# Mutations across a strand-rich interface: a minibinder against the PTS sugar transporter subunit IIA from *Vibrio*

The most distinctive feature of this site is an exposed tyrosine, set beside leucine and phenylalanine side chains and offering both an aromatic face and a hydroxyl group. It belongs to the PTS sugar transporter subunit IIA from *Vibrio*, part of a bacterial system that couples sugar uptake to phosphorylation.

Target sequence: MMGEYQTKQGVLVEIFQGQVRIAMGGLVVTDKVENIHAITINALDGSSSFYLAVDDSNALLFVEDLAELEAVAQVLGIEVEKG

Starting binder, 87 residues: SKYILEILFKGKDKENKPIELVLVLNKDGEAAINIFFEEDGEPKVEIEKFTAKDKKEAIDKFIEVASEYLSKESFDKEVKLIKKKYL

Predicted starting complex, target first:
């Protein structure tokens, strides 16, 4: 299965046969789709930020808003985790 | 997710530009500080990996790193809130 999503800020997410490649500002990370997590993290002031978390690198890739996080999660076939 | 600790600092850097720092720690003591900023209109991330024996050690390192990136106003605000919640 193949898919892709590009955020408004140009973060590119690609999936091919269960392998995921994410490119953000010159950083490229890859992992198996089962090691990718769509997460929200609440700031101490109560606002939220949205990320793709990559297990093998402990990398977080910023996603601008929840709608984009949900869209990329759908492309990857994963659910957004509640924070 | 496998993280036992997730802490987000949001604020301004020393040039008064938006910046976010995220501490993550898993149950195996593997930690990372992800630093999100913008350079020439492009999103960038820097990652500092380290080990920590517990949440306090991870938080202490996070505060140390944050002092290098955040403006004084942002740093003081976030440290006050983190100390209230965790210390």
């Amino acid at each position: 299965m193949m898919g892709e999503y590009q955020t408004k800020q140009g973060v590119l997410v690609e999936i091919f046969q269960g392998q995921v490649r994410i490119a953000m500002g010159g950083l490229v990370v890859t992992d198996k789709v089962e090691n990718i997590h769509a997460i929200t993290i609440n700031a101490l002031d109560g606002s939220s930020s949205f990320y793709l978390a990559v297990d093998d690198s402990n990398a977080l890739l910023f996603v601008e808003d929840l709608a984009e996080l949900e869209a990329v999660a759908q492309v990857l076939g994963i659910e957004v985790e509640k924070g | 997710s496998k993280y036992i600790l997730e802490i987000l600092f949001k604020g301004k850097d020393k040039e008064n530009k938006p910046i976010e720092l995220v501490l993550v720690l898993n149950k195996d003591g593997e930690a990372a500080i992800n630093i999100f900023f913008e350079e020439d209109g492009e999103p960038k991330v820097e990652i500092e990996k380290f080990t920590a024996k517990d949440k306090k050690e991870a938080i202490d390192k996070f505060i140390e790193v944050a002092s290098e990136y955040l403006s004084k106003e942002s740093f003081d605000k976030e440290v006050k809130l983190i100390k209230k919640k965790y210390l």

The tyrosine is target Y51. Around it lie L60 and F62, with M24, L27, I41 and A43 adding further apolar surface. Polar groups frame the patch: S47, S49, the S57–N58 turn, and the acids D45, D55 and E81. The binder covers it mainly with its strands, while helix 2 reaches target L44.

Both the structures and the binding outcomes below are computed from predicted complexes, not measured. Each variant is built on the reference, the best design so far, and replaces it only if predicted to bind better.

## S1R/L8D/K85M

In the reference, the backbone of loop residue S1 hydrogen-bonds to target E81, L8 on strand 1 packs against I41 and A43, and K85 on helix 2 lies at the edge of L44. In the S1R/L8D/K85M variant, predicted recognition of the target is poorer. The model does not place the new side chains reliably, so their contacts cannot be read. A plausible factor is L8D, which brings a negative charge to an apolar spot.

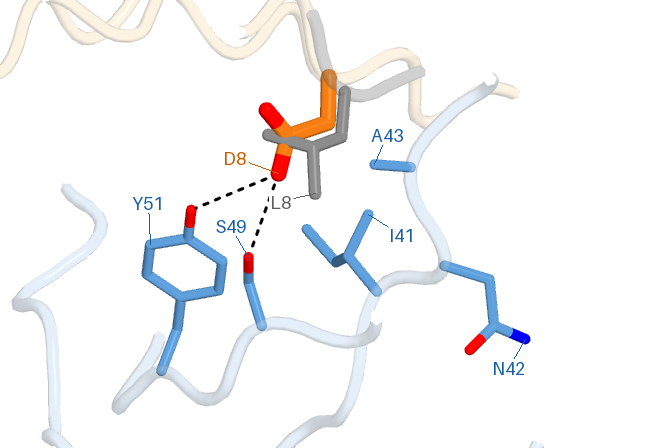
Close-up of L8D near target I41, A43 and Y51, with the old side chain in gray, the new one in orange and target residues in blue. Each close-up shows one of several predicted models, with close polar atoms joined by dashes; the discussion ignores those that don't recur across predictions.

## F9Y/V24I/L81M

F9 on strand 1 and L81 on helix 2 both pack against target L44; V24 on strand 2 just reaches N58 and L60. For this binder, F9Y/V24I/L81M is predicted to be binding-neutral, and the reference stays. Y9 loses its steady contact, I24 now packs on L60, and M81 keeps L44. These are modest changes between largely apolar side chains, which probably explains the small effect.

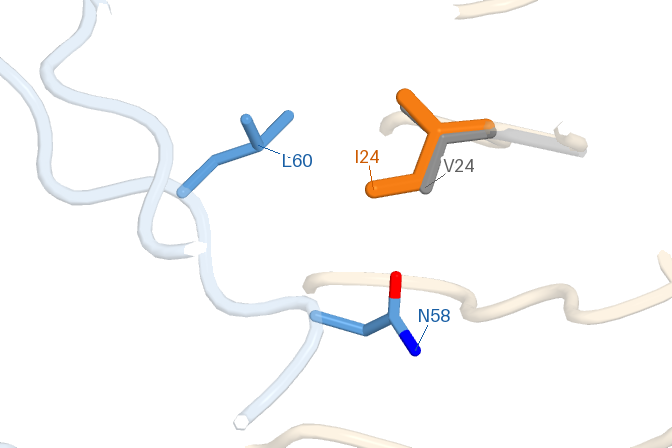
Close-up of V24I beside target N58 and L60.

## S1M/F36Y

S1 again offers its backbone to target E81. F36, on strand 3, packs against Y51, L60, L61 and F62. S1M/F36Y, compared with the reference, is predicted to reduce affinity for the target. The backbone of M1 bonds to H37 instead of E81, while Y36 gains a hydrogen bond to the backbone of L60 but no longer packs on L61. The added hydroxyl may suit this greasy pocket poorly, though the shift at position 1 could matter as much.

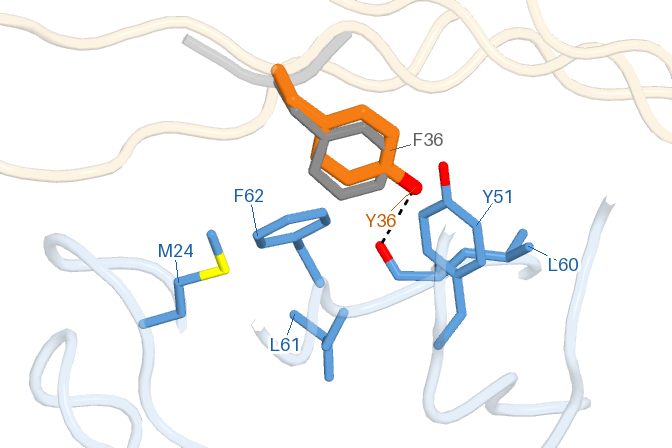
Close-up of F36Y among target Y51, L60, L61 and F62.

## Y3I/E20A/I47L

Y3, in the first loop, lies near target A53, N58 and L60. E20 on strand 2 hydrogen-bonds to S49 and Y51, and I47 on strand 4 packs on A59. Grafting Y3I/E20A/I47L onto the reference is predicted to loosen its grip on the target severely. The modelled interface is too uncertain to give contacts. Alanine cannot replace the hydrogen bonds of E20, a likely contribution, but the three mutations are not separated.

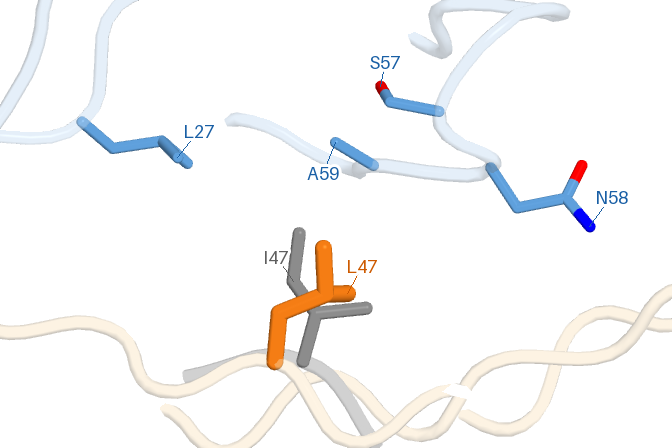
Close-up of I47L near target L27, N58 and A59.

## K2P/P43L/K44M

K2, in the first loop, forms a salt bridge with target D55. On strand 4, P43 packs on M24, and the K44 side chain hydrogen-bonds to the backbone of G25. The K2P/P43L/K44M variant shows improved predicted binding to the target and becomes the reference. P2 packs on H37 and D55, L43 spreads over Q9, M24 and F62, and M44 packs on G25. Greater apolar cover on strand 4 probably outweighs the lost polar bonds, though no single mutation can be credited.

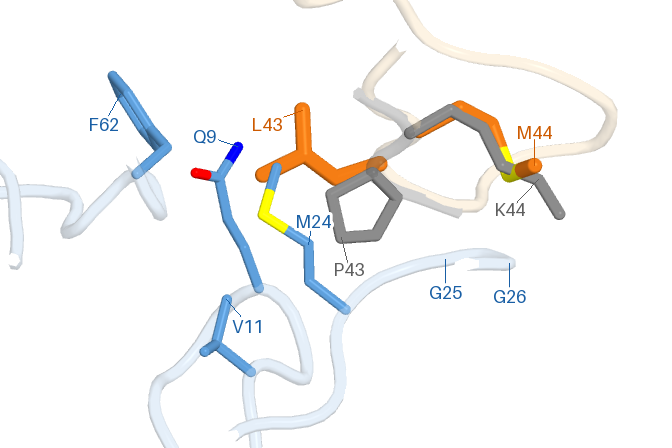
Close-up of P43L and K44M near target Q9, M24, G25 and F62.

## S1M/L8R/F36M

S1 still bonds to target E81 through its backbone. L8 now packs on I41, N42 and A43, and F36 on M24, Y51, L60 and F62. In this model, S1M/L8R/F36M appears to leave the binder far worse at binding the target. No trustworthy arrangement of the new side chains emerges. R8 puts a charge on apolar surface and M36 removes an aromatic ring; either could contribute.

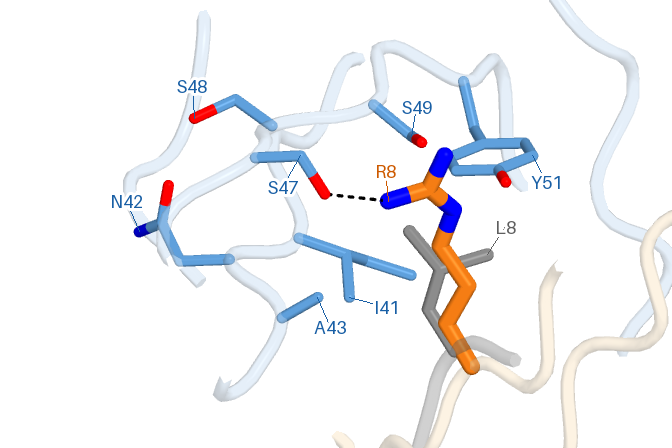
Close-up of L8R near target I41, N42, A43 and Y51.

## L8S/K49Q/E78I

L8 is mutated again, from the same contacts with I41, N42 and A43. K49, on strand 4, hydrogen-bonds through its side chain to the backbone of target S57, and E78 on helix 2 brushes L44. In the L8S/K49Q/E78I variant, recognition of the target is predicted to be intact, so the reference stands. S8 keeps A43 and gains a hydrogen bond to Y51, Q49 preserves the bond to S57, and I78 still only brushes L44. A small, uncharged polar group at position 8 seems acceptable, perhaps because Y51 can partner it.

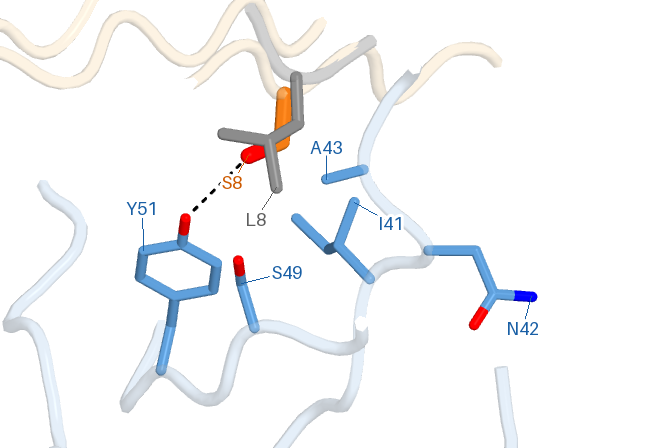
Close-up of L8S near target I41, A43 and Y51.

## E6K/E78V/L81A

E6 on strand 1 packs on target I41. On helix 2, E78 skirts L44 and L81 packs on it. For this binder, E6K/E78V/L81A is predicted to hinder binding. K6 still packs on I41, V78 remains peripheral, and A81 still reaches L44. The contacts do not account for the loss; reversal of charge at position 6 and a smaller side chain at 81 are both candidates.

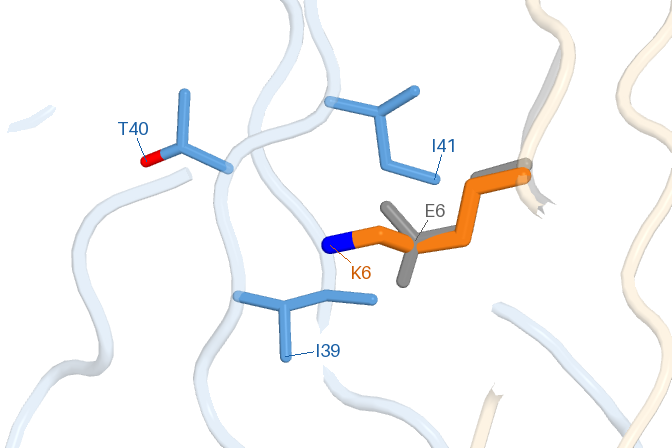
Close-up of E6K beside target I39, T40 and I41.

## L8F/E20V/L43V

L8 covers target I41, N42 and A43, E20 hydrogen-bonds to S49 and Y51, and L43 packs on Q9, M24 and F62. L8F/E20V/L43V, compared with the reference, is predicted to reduce affinity for the target greatly. F8 adds contact with S49, but V20 merely grazes Y51 and V43 retains only M24. The likely costs are the hydrogen bonds valine cannot make and the shorter reach at position 43.

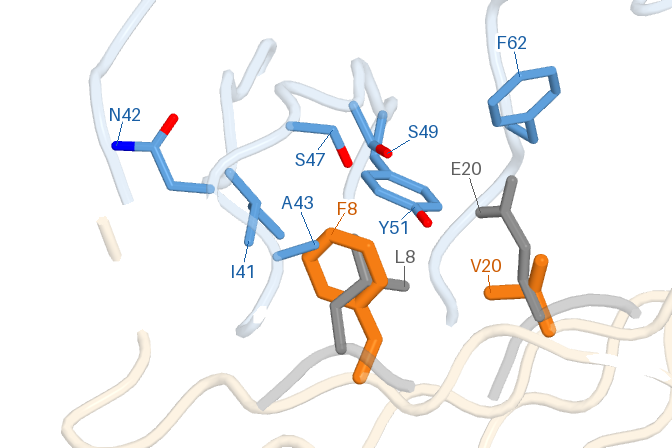
Close-up of L8F and E20V near target I41, A43, S49 and Y51.

## E20H/E30N/I47L

E20 makes the same hydrogen bonds to target S49 and Y51. E30, on strand 3, lies close to N58, and I47 packs on A59. Grafting E20H/E30N/I47L onto the reference is predicted to improve its grip on the target, and this variant becomes the new reference. H20 keeps a hydrogen bond to Y51 and also packs on F62; N30 stays marginal, and L47 holds A59. Elsewhere, K10 forms a salt bridge with D45. Histidine plausibly suits this spot by being both polar and aromatic, although the mutations are not isolated.

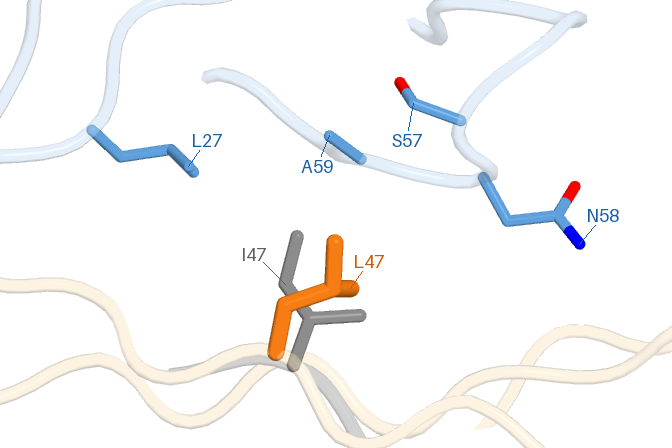
Close-up of I47L near target L27, S57, N58 and A59.

## E6K/A32L/L47K

E6 packs on target I41, A32 on strand 3 on N58, and L47 on A59. The E6K/A32L/L47K variant shows greatly reduced predicted binding to the target. K6 keeps I41 and L32 adds A59, but K47 scarcely meets N58 and A59, and the K10 salt bridge with D45 disappears. The two new lysines add positive charge without gaining an acidic partner, a possible reason for the drop.

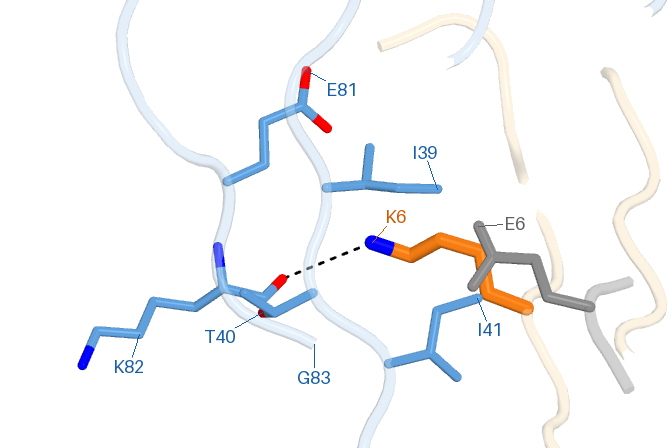
Close-up of E6K near target I41, E81 and G83.

## N34Q/L47E/K49H

The N34 side chain on strand 3 hydrogen-bonds to the backbone of target N58 and L60; L47 packs on A59 and K49 on S57. In this model, N34Q/L47E/K49H appears to leave the binder worse at binding the target. Q34 keeps the bond to L60 but not N58, E47 hardly touches L27 and A59, and H49 shifts to N58. The longer amide at 34 may fit less well, while the charge at 47 gains no partner.

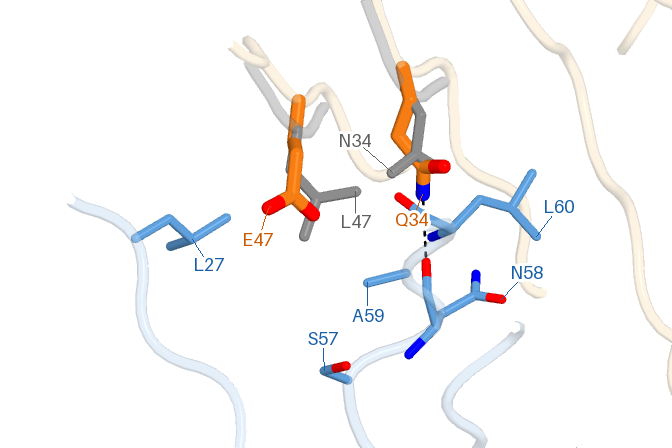
Close-up of N34Q and L47E near target N58, A59 and L60.

## L47Q/K49Q

These two strand 4 positions are mutated from the same contacts: L47 on target A59 and K49 on S57. In the L47Q/K49Q variant, recognition of the target is predicted to be better, and the variant becomes the reference. The Q47 side chain hydrogen-bonds to the backbone of S57 and N58, and that of Q49 to the backbone of S57. Neutral amides can satisfy exposed backbone polar groups, which probably helps here.

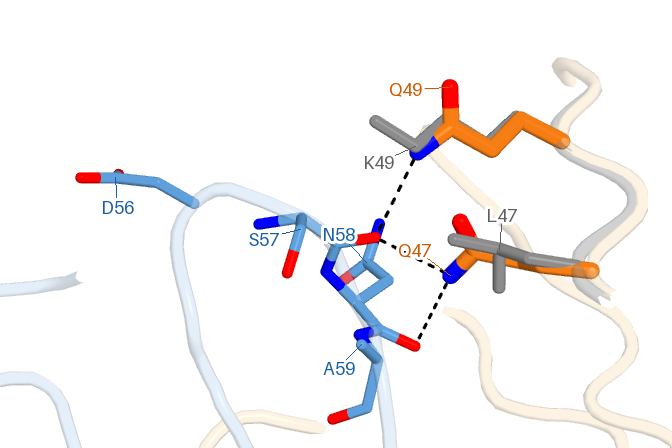
Close-up of L47Q and K49Q near target S57, N58 and A59.

## E6Q/K10F/F36W

E6 packs on target I41. K10, also on strand 1, packs on A43, bridges to D45 and hydrogen-bonds to S47, while F36 packs on Y51, L60 and F62. For this binder, E6Q/K10F/F36W is predicted to hinder binding strongly. Q6 keeps I41, F10 retains only A43, and W36 gains M24 and L61 but loses Y51. Phenylalanine cannot replace lysine's charge opposite D45, one probable cost among three changes.

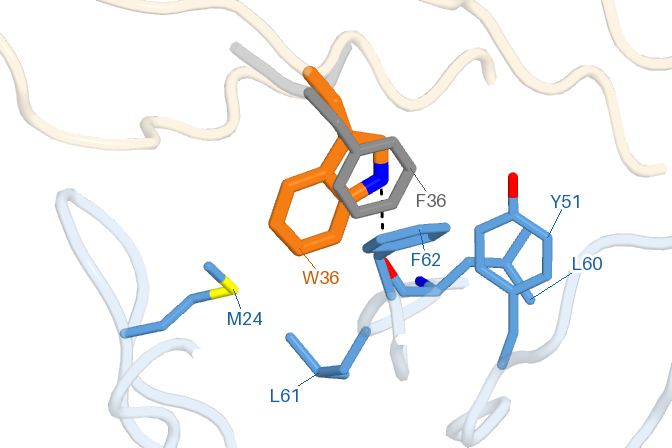
Close-up of F36W among target M24, Y51, L60 and F62.

## E6T/E42L

E6 packs on target I41, and E42, at strand 4, sits near G25 with little contact. E6T/E42L, compared with the reference, is predicted to reduce affinity for the target by a large margin. T6 packs on both I41 and G83, while L42 finds no lasting partner. Contacts alone do not explain so large a loss, though both mutations remove a negative charge.

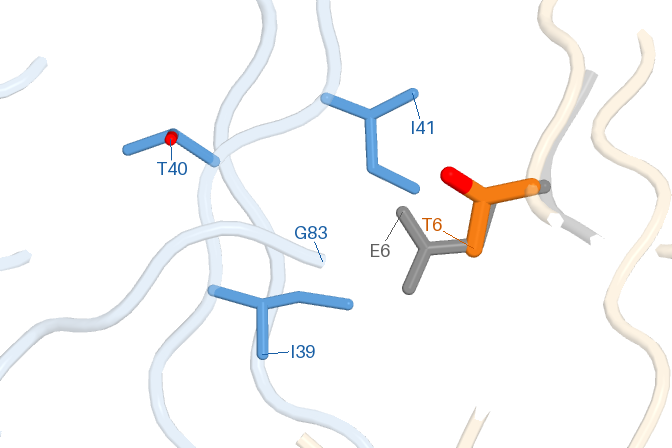
Close-up of E6T near target I41 and G83.

## E6M/A31L/M44Y

Here E6 again starts on target I41, A31 on strand 3 lies beside N58, and M44 packs on G25. Grafting E6M/A31L/M44Y onto the reference is predicted to loosen its grip on the target severely. M6 gathers I39, I41, L60 and G83, L31 stays peripheral, and Y44 keeps G25. Yet the K10 bridge to D45 and the H20 bond to Y51 both vanish. Extra apolar contact apparently does not compensate for these polar losses.

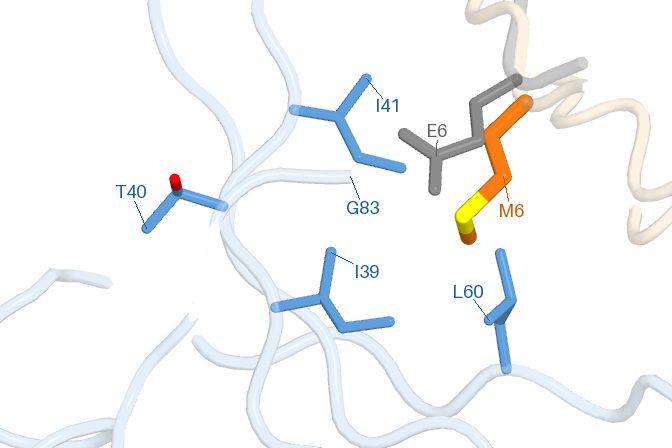
Close-up of E6M near target I39, I41, L60 and G83.

## F36W/V45E/Y86W

F36 packs on target Y51, L60 and F62. V45, on strand 4, packs on M24 and L27 and pairs with G25 backbone to backbone; Y86 on helix 2 skims L44. The F36W/V45E/Y86W variant shows much reduced predicted binding to the target. W36 retains F62 but loses Y51 and L60, E45 loses the backbone pairing, and W86 has no stable contact. A charge at 45 against apolar M24 and L27 is a likely problem, alongside the bulkier ring at 36.

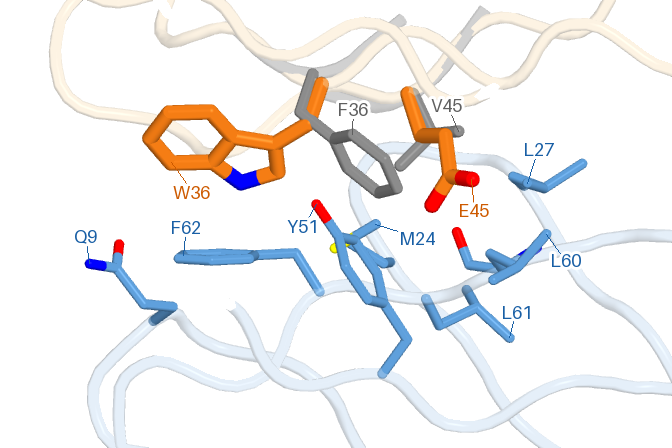
Close-up of F36W and V45E near target M24, L27, Y51 and F62.

## S1L/N34Q/Q49P

The S1 backbone bonds to target E81, the N34 side chain to the backbone of N58 and L60, and the Q49 side chain to the backbone of S57. In this model, S1L/N34Q/Q49P appears to leave the binder far worse at binding the target. L1 moves onto H37 and I39, Q34 loses the N58 bond, and P49 makes no steady contact. Proline has no side-chain polar group to replace glutamine's, so lost hydrogen bonding is a reasonable partial explanation.

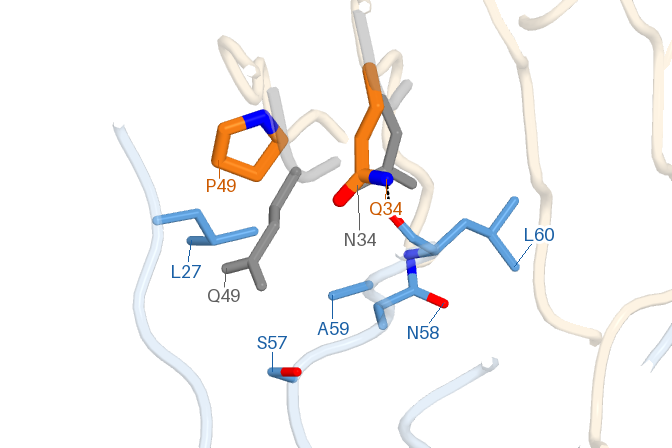
Close-up of N34Q and Q49P near target S57, N58 and L60.

## The best design

The overall best is the L47Q/K49Q variant, which also carries K2P, P43L, K44M, E20H and E30N. It is predicted to bind far better than the starting design.

Final binder: SPYILEILFKGKDKENKPIHLVLVLNKDGNAAINIFFEEDGELMVEQEQFTAKDKKEAIDKFIEVASEYLSKESFDKEVKLIKKKYL

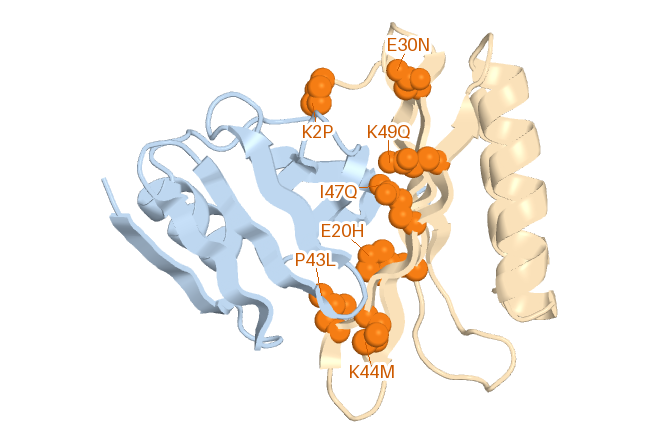
The whole complex, target in pale blue and binder in pale orange, with side chains that differ from the start shown as orange spheres.

## What this target wants from a binder

The predictions favor an aromatic, apolar centre with polar groups around it. Position 36 faces target Y51, L60 and F62, and phenylalanine is preferred: tyrosine, methionine and tryptophan all appear in poorer variants, though never alone. On strand 4, leucine at 43, methionine at 44 and valine at 45 suit the surface around M24, G25 and L27.

Near Y51, position 20 seems to need a side chain that can hydrogen-bond. Histidine appears in an improved variant, alanine and valine in much poorer ones. Asparagine at 34 and glutamine at 47 and 49 match the backbone around S57, N58 and L60; charge at 47 is best avoided, as is proline at 49. Lysine at 10 suits D45 and S47.

Position 8 tolerates leucine or serine, while variants with a charge or phenylalanine there do worse. Serine at 1 and glutamate at 6 are best kept, since every variant changing either is predicted to be poorer. Other mutations accompany each of those changes, and the contacts of residue 6 do not reveal why glutamate is favored, so that advice remains tentative.